User: A glutamate in an acid-rich loop marks this site on the SH2 domain of human tyrosine-protein kinase CSK. How does my nanobody meet it?

Target: WFHGKITREQAERLLYPPETGLFLVRESTNYPGDYTLCVSCDGKVEHYRIMYHASKLSIDEEVYFENLMQLVEHYTSDADGLCTRLIKPK

Starting nanobody: EVQLLESGGGEVQPGGSLRLSCAASGFTFSTASMSWYRQAPGKQREWVSTIRVGYPPEYAESVKGRFTISRDNAKNTLYLQMSSLRAEDTAVYYCARIRIIYRNGEWVVGQPVWGQGTLVTVKP

Backbone model:
């Protein structure tokens, strides 16, 4: 599910055809050192910033993870504010 | 397993006061962002107030000066003190655990977790 440095448009193409819960993670082009969680919901791709702060990762600055694997595991179990749970990696 | 249970609703005369409570469990309450929403019959659920760690409380314009949001972290409880109640305040009031998330280039409130609600009726 990790695709490195790809554009927003490339990520949306990879998440085609749209299937709710289909996801990937990419490196952010606008925020170096951050990532973007890209999730298909209801035929649209949502792009969530994964912020790097104090050597940890967070989408909401409230719940923090040590790495992307732990972040993905969390949101696979619980949507926890996202549009859907993470269901299927691309 | 986030659970939110509202209480303290009831009937009150115009100009009266009520204090709503929301007992929270299943998450770390002391660091959570919490809100009150309300839904009048036949209307969309609307935001009332938000309390966030590190920020002043925020209020919808329609309730400023009349409602006060607060929290007791030792009791895992969110409060809404309502004063100077009016007929238009009649609604089911919902406690919400919220997330503020950067999505598609802007800060948004993510999908909230809702309580079951408590009814507040302000008599005409």

Expert: All structures and binding changes here are computed, not measured. Numbering is sequential along each chain and follows no antibody scheme.

That glutamate is target Glu62. It forms salt bridges with binder Arg97 and Arg99 in CDR3 and a hydrogen bond with the backbone of Ser33 in CDR1. Further along CDR3, binder residues 101 to 104 lie against the target strand running from Glu46 to Arg49.

User: Is binding impaired by changing binder Arg99 to Asn?

Expert: Not at all; it is predicted to be enhanced. Arg99 forms salt bridges with target Asp60, Glu62 and Asp80. Asn99 instead hydrogen-bonds to Asp60 and the backbone of Asp80, while binder Arg97 gains a salt bridge to Asp60. The acidic cluster may suit one arginine with a short, neutral neighbour better than two competing arginines. This design becomes the parent sequence, on which further edits are made.

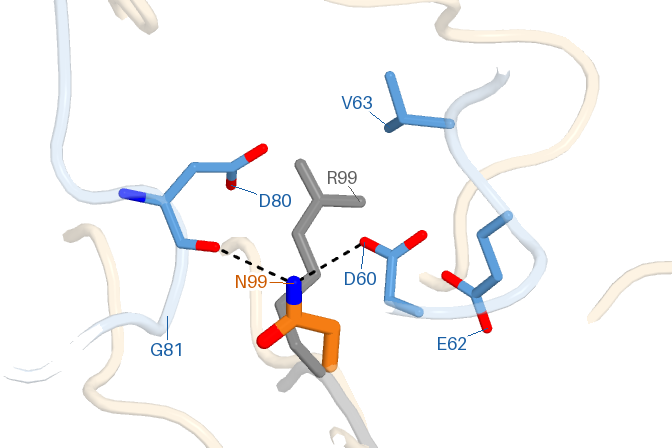
Binder Arg99 to Asn, with the old side chain gray, the new one orange, and target residues including Asp60, Glu62 and Asp80 blue. Each close-up shows one of several predicted models, with close polar atoms joined by dashes; some don't hold up in repeat predictions, and the text doesn't count them.

User: Does Tyr102 to Phe make the binder stickier?

Expert: No, it is predicted to be about equally sticky. Phe loses the hydrogen bond to target Tyr31, but still rests against Tyr31 and Arg49 and pairs with the Arg49 backbone. The hydroxyl seems dispensable. The parent sequence keeps Tyr.

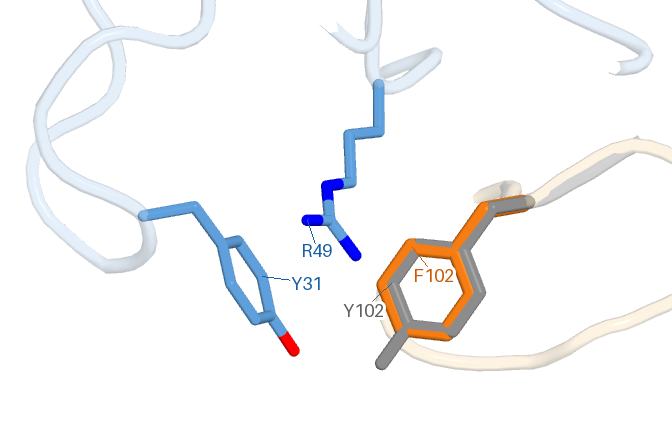
Tyr102 to Phe beside target Tyr31 and Arg49.

User: Is binding lower or higher after Thr31 to Lys with Ile101 to Ala?

Expert: Far lower in the prediction, with no reliable bound arrangement. In the parent sequence, Thr31 in CDR1 hydrogen-bonds to the backbone of target Glu62, and Ile101 nestles against target Tyr48, Ile59 and Asp60. Either loss could matter, and this pair cannot separate them. Neither edit is kept.

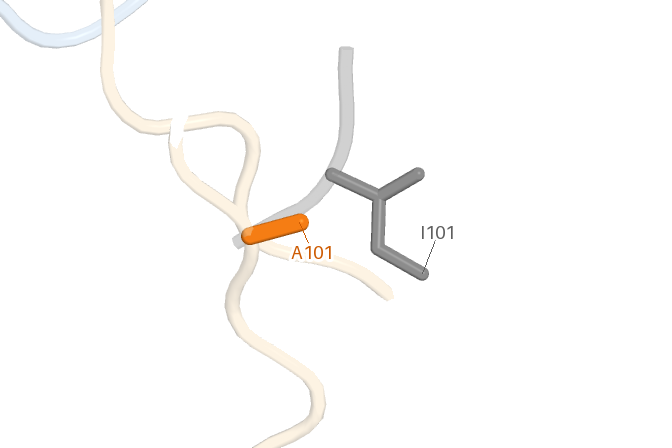
Ile101 to Ala, with the old binder laid onto the new pose.

User: Is Gly26 to Gln tolerated without loss of affinity?

Expert: Yes, computed affinity is essentially unchanged. Gly26 in CDR1 only grazes target His74, and Gln finds no lasting partner, which suggests a peripheral position. The edit is not carried forward.

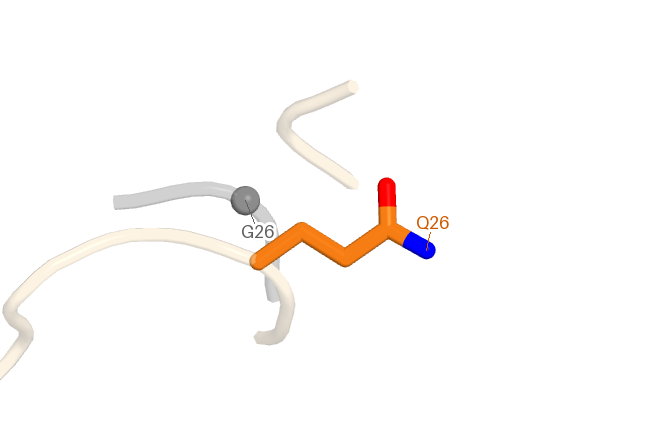
Gly26 to Gln on the binder.

User: Is the Arg97 to His design worse at binding than the parent sequence?

Expert: Yes, it is predicted to be far worse. Arg97 forms salt bridges with target Asp60, Glu62 and Asp80, whereas the His design cannot be placed with confidence. Histidine is shorter and mostly neutral, so it probably lacks both the reach and the charge for these acids. Arg stays.

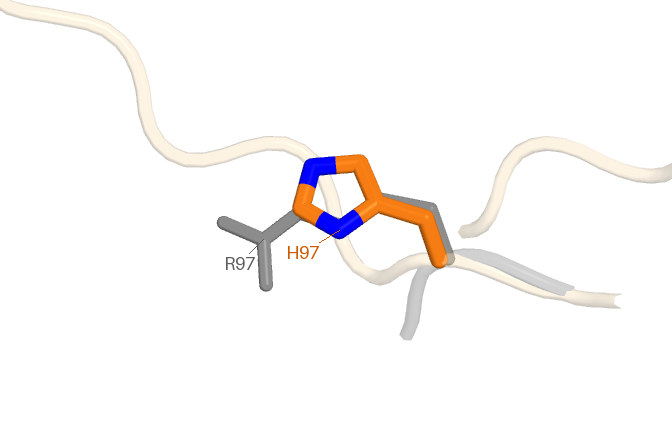
Arg97 to His, with the old binder overlaid on the new pose.

User: So if I introduce Thr31 to Lys alone, does binding go down?

Expert: No, modelled binding holds steady. Lys gives up the hydrogen bond to the target Glu62 backbone, while binder Trp107 gains contact with target Glu61. This points to Ile101 to Ala as the damaging half of the earlier pair, probably through lost hydrophobic packing. The parent sequence is unchanged.

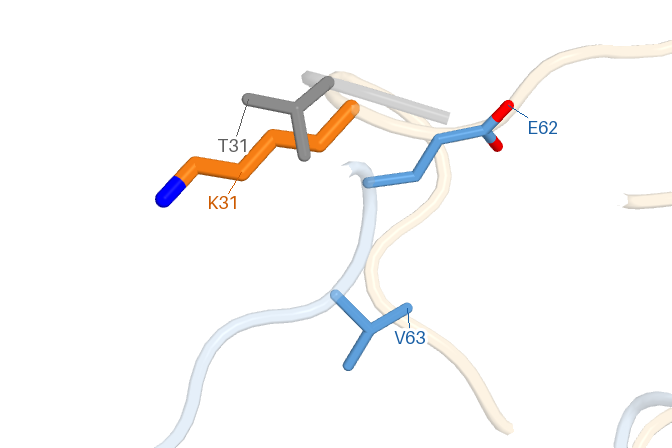
Thr31 to Lys near target Glu62 and Val63.

User: Is binding impaired by Arg103 to Ser with Val113 to Arg?

Expert: No, it is predicted to be preserved. Ser103 replaces a salt bridge to target Glu46 with a hydrogen bond and still touches target Tyr48. In CDR3, Arg113 forms a salt bridge with target Asp78, which Val hardly reaches. A loss and a gain may cancel, or both may be minor. Neither edit is kept.

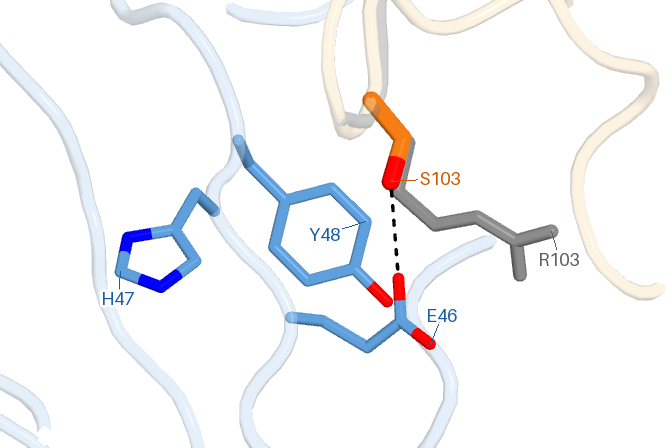
Arg103 to Ser beside target Glu46, His47 and Tyr48.

User: Does Ser33 to Met make the binder stickier?

Expert: No, it is expected to be less sticky. Ser33 hydrogen-bonds to target Glu62 through both backbone and side chain. Met has no hydroxyl and retains only the backbone bond, a plausible cost in this setting. The parent sequence stands.

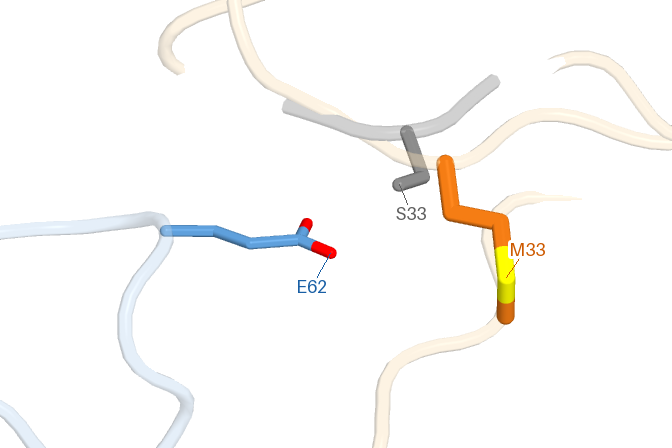
Ser33 to Met beside target Glu62.

User: Is binding lower or higher after Ile101 to Leu with Tyr102 to Asp?

Expert: Predicted binding is far lower, and no trustworthy complex emerges. Leu changes the shape presented to target Tyr48 and Ile59, while Asp removes the ring lying against target Tyr31 and Arg49. Either could disturb the fit along the strand, and both are dropped.

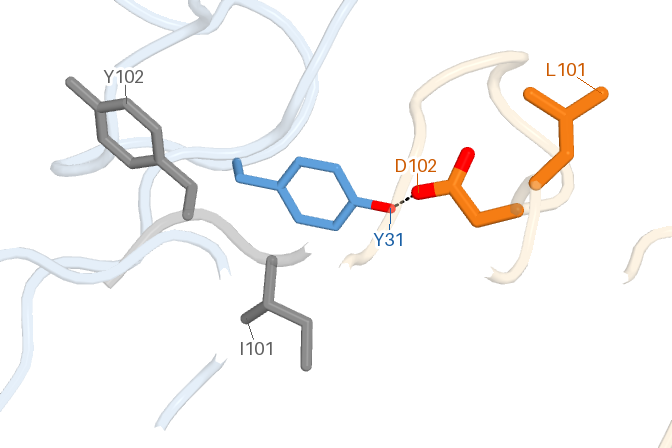
Ile101 to Leu and Tyr102 to Asp with target Tyr31, the old binder laid onto the new pose.

User: Is Ile98 to Val with Asn99 to Arg tolerated?

Expert: No, much of the computed affinity is lost. Neither Ile nor Val at binder position 98 steadily contacts the target. Arg99 recovers its salt bridges, but binder Arg97 loses its bridge to target Asp60. That fits the earlier preference for Asn, though Val98 may add to the damage. Neither edit is kept.

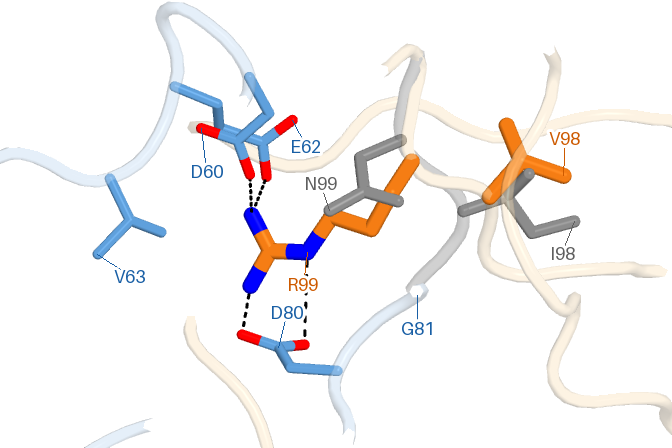
Ile98 to Val and Asn99 to Arg near target Asp60, Glu62 and Asp80.

User: Is the design with Ala32 to Ser and Ser33 to Met worse than the parent sequence?

Expert: No, it is predicted to bind slightly better. Ala32 brushes target Glu62, and Ser32 brushes Val63 too. Met33 again keeps only the backbone bond to Glu62. Since Met33 alone is unfavorable, Ser32 appears to make the difference, although such faint contacts do not explain how. Both edits enter the parent sequence.

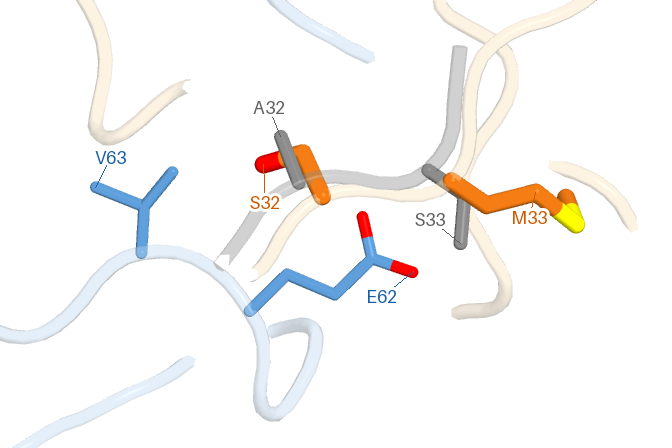
Ala32 to Ser and Ser33 to Met beside target Glu62 and Val63.

User: So if I introduce Gly110 to Ser, does binding go down?

Expert: Yes, it drops sharply in the prediction. Gly110 in CDR3 only skims target Gly81, yet with Ser the binder has no dependable placement. The loop may need a backbone shape that glycine allows, or may lack room for a side chain. Gly stays.

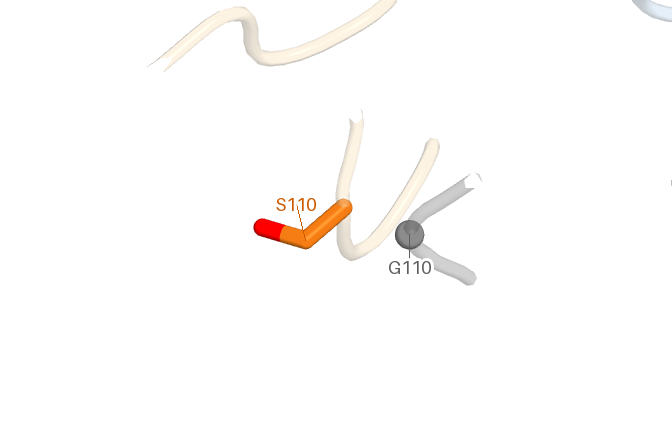
Gly110 to Ser, with the old binder superimposed on the new pose.

User: Is binding impaired by Gln111 to Ile?

Expert: No, modelled binding is enhanced. This CDR3 position keeps its backbone hydrogen bond with target Gly81, while its packing shifts from Gly81 to Cys83. A branched, nonpolar side chain plausibly suits that cysteine better than an amide does. Ile111 joins the parent sequence.

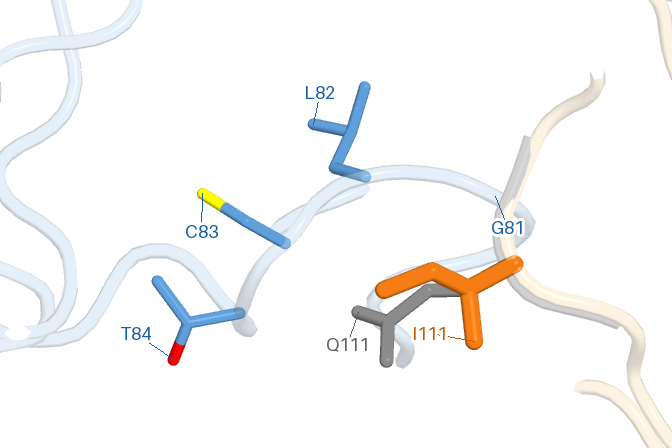
Gln111 to Ile beside target Gly81, Leu82 and Cys83.

User: Does changing Ser32 back to Ala make the binder stickier?

Expert: No, it is predicted to be far less sticky. The light touch on target Val63 disappears, and binder Ile101 shifts from target Gly81 to Asp60. These small changes hardly explain so large a drop, but Ala32 again fares poorly beside Met33. Ser stays.

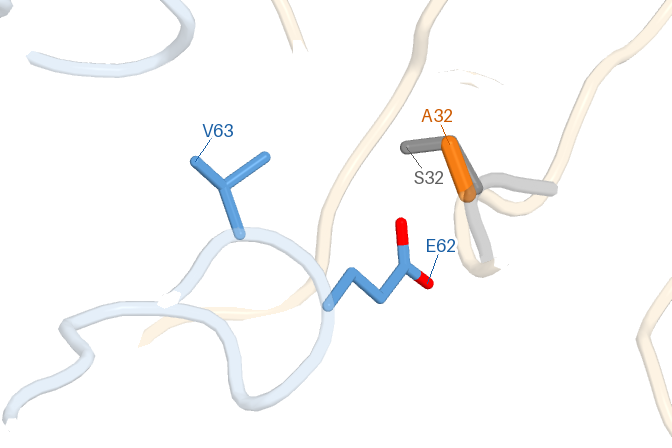
Ser32 to Ala near target Glu62 and Val63.

User: Is binding lower or higher after Trp107 to Asn?

Expert: Neither; computed binding is essentially the same. Trp107 in CDR3 leans on target Met51, while Asn has no stable contact. Among other shifts, binder Ile101 gains target Leu82 and binder Ile111 loses target Cys83. The Met51 contact looks optional, and the Cys83 contact may not be the whole reason Ile111 helps. The parent sequence keeps Trp.

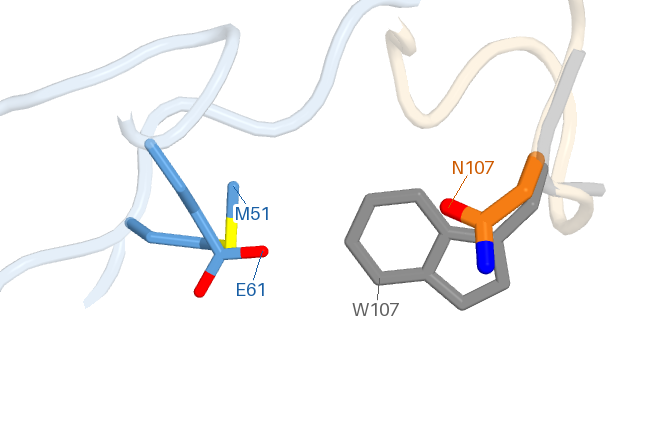
Trp107 to Asn near target Met51 and Glu61.

User: Is Tyr102 to Gln tolerated without loss of affinity?

Expert: No, predicted affinity falls steeply. Gln retains the contacts with target Tyr31 and Arg49 and even adds a hydrogen bond to Arg49, but binder Thr31 and Met33 lose their bonds to target Glu62. Since Phe is tolerated, an aromatic ring may seat the binder in a way a flexible amide cannot. Tyr stays.

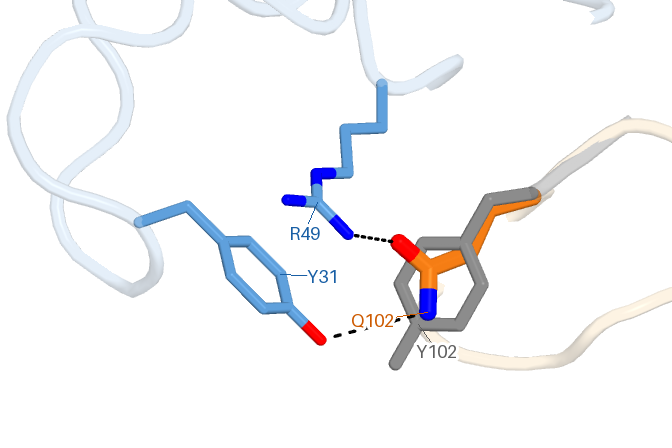
Tyr102 to Gln beside target Tyr31 and Arg49.

User: Is the design with Thr28 to Lys and Gly110 to Gln worse at binding?

Expert: Yes, far worse by prediction, with no convincing bound structure. In the parent sequence, Thr28 in CDR1 grazes target Glu62 and Val63, and Gly110 grazes target Gly81. The Ser110 result makes losing glycine the likelier cause, though Lys28 is not cleared. Both edits are dropped.

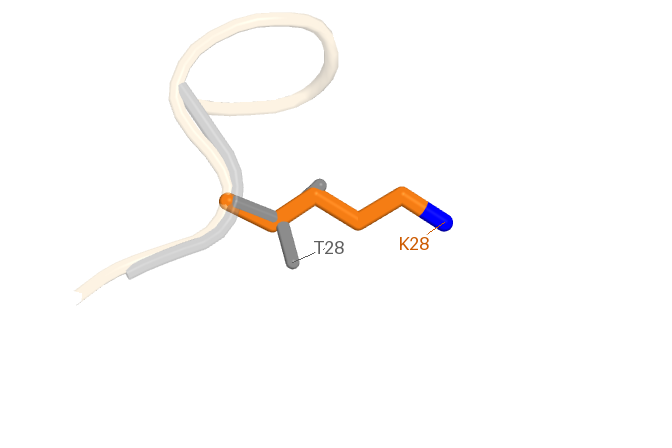
Thr28 to Lys, with the old binder laid onto the new pose.

User: So if I introduce Ser32 to Trp and Asn104 to Trp, does binding go down?

Expert: Yes, expected binding drops greatly, and the binder's position becomes uncertain. Asn104 normally hydrogen-bonds to target Glu46 and the backbone of His47, while Ser32 sits by target Glu62 and Val63. A bulky indole could break the strand contacts or crowd CDR1, so neither edit can be singled out. Neither is kept.

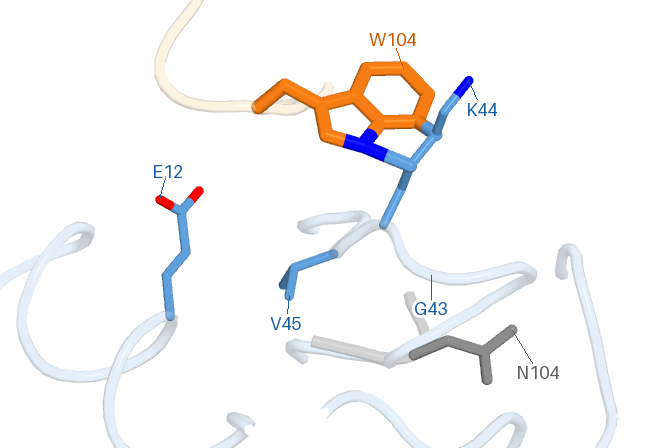
Asn104 to Trp with target Glu12, Gly43, Lys44 and Val45, the old binder overlaid on the new pose.

User: Is binding impaired by Met33 to Ala?

Expert: Yes, it is predicted to be impaired. The backbone hydrogen bond to target Glu62 is lost, and binder framework residue Val2 loses contact with target Asp78 and Asp80, although binder Arg97 gains a salt bridge to Asp78. Met may help indirectly by positioning the CDR1 backbone, and it stays.

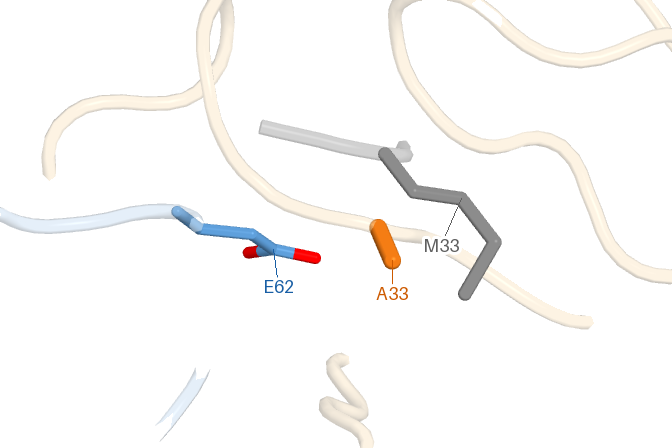
Met33 to Ala beside target Glu62.

User: Which design is best overall?

Expert: The one combining Ala32 to Ser, Ser33 to Met, Arg99 to Asn and Gln111 to Ile. It is predicted to bind far better than the start, with moderate confidence in its interface.

Final sequence: EVQLLESGGGEVQPGGSLRLSCAASGFTFSTSMMSWYRQAPGKQREWVSTIRVGYPPEYAESVKGRFTISRDNAKNTLYLQMSSLRAEDTAVYYCARINIIYRNGEWVVGIPVWGQGTLVTVKP

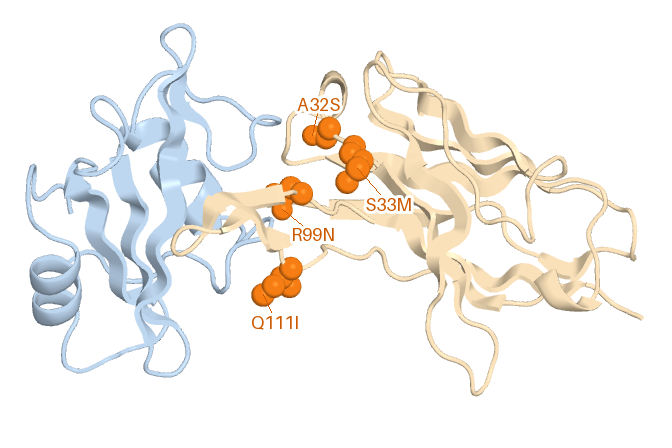
The final complex, with the target pale blue, the binder pale orange, and side chains that differ from the start as orange spheres.

User: What does this target want from a binder?

Expert: The predictions favor a long, positive Arg97 facing target Asp60, Glu62 and Asp80, with a short, neutral Asn99 beside it. Along the target strand, they favor hydrophobic bulk at binder position 101 and an aromatic ring at 102. Binder Asn104 supplies hydrogen bonds there, though its contribution is not isolated. Near target Gly81 and Cys83 they favor binder Gly110 followed by nonpolar Ile111, and near target Glu62 they favor binder Ser32 paired with Met33.

Binder positions 26, 31 and 107 accept the edits tried, as do 103 and 113 together. The predictions argue against histidine at 97, a second arginine at 99, shrinking Ile101, removing the ring at 102, adding a side chain at 110, or putting alanine into either half of the Ser32 and Met33 pair.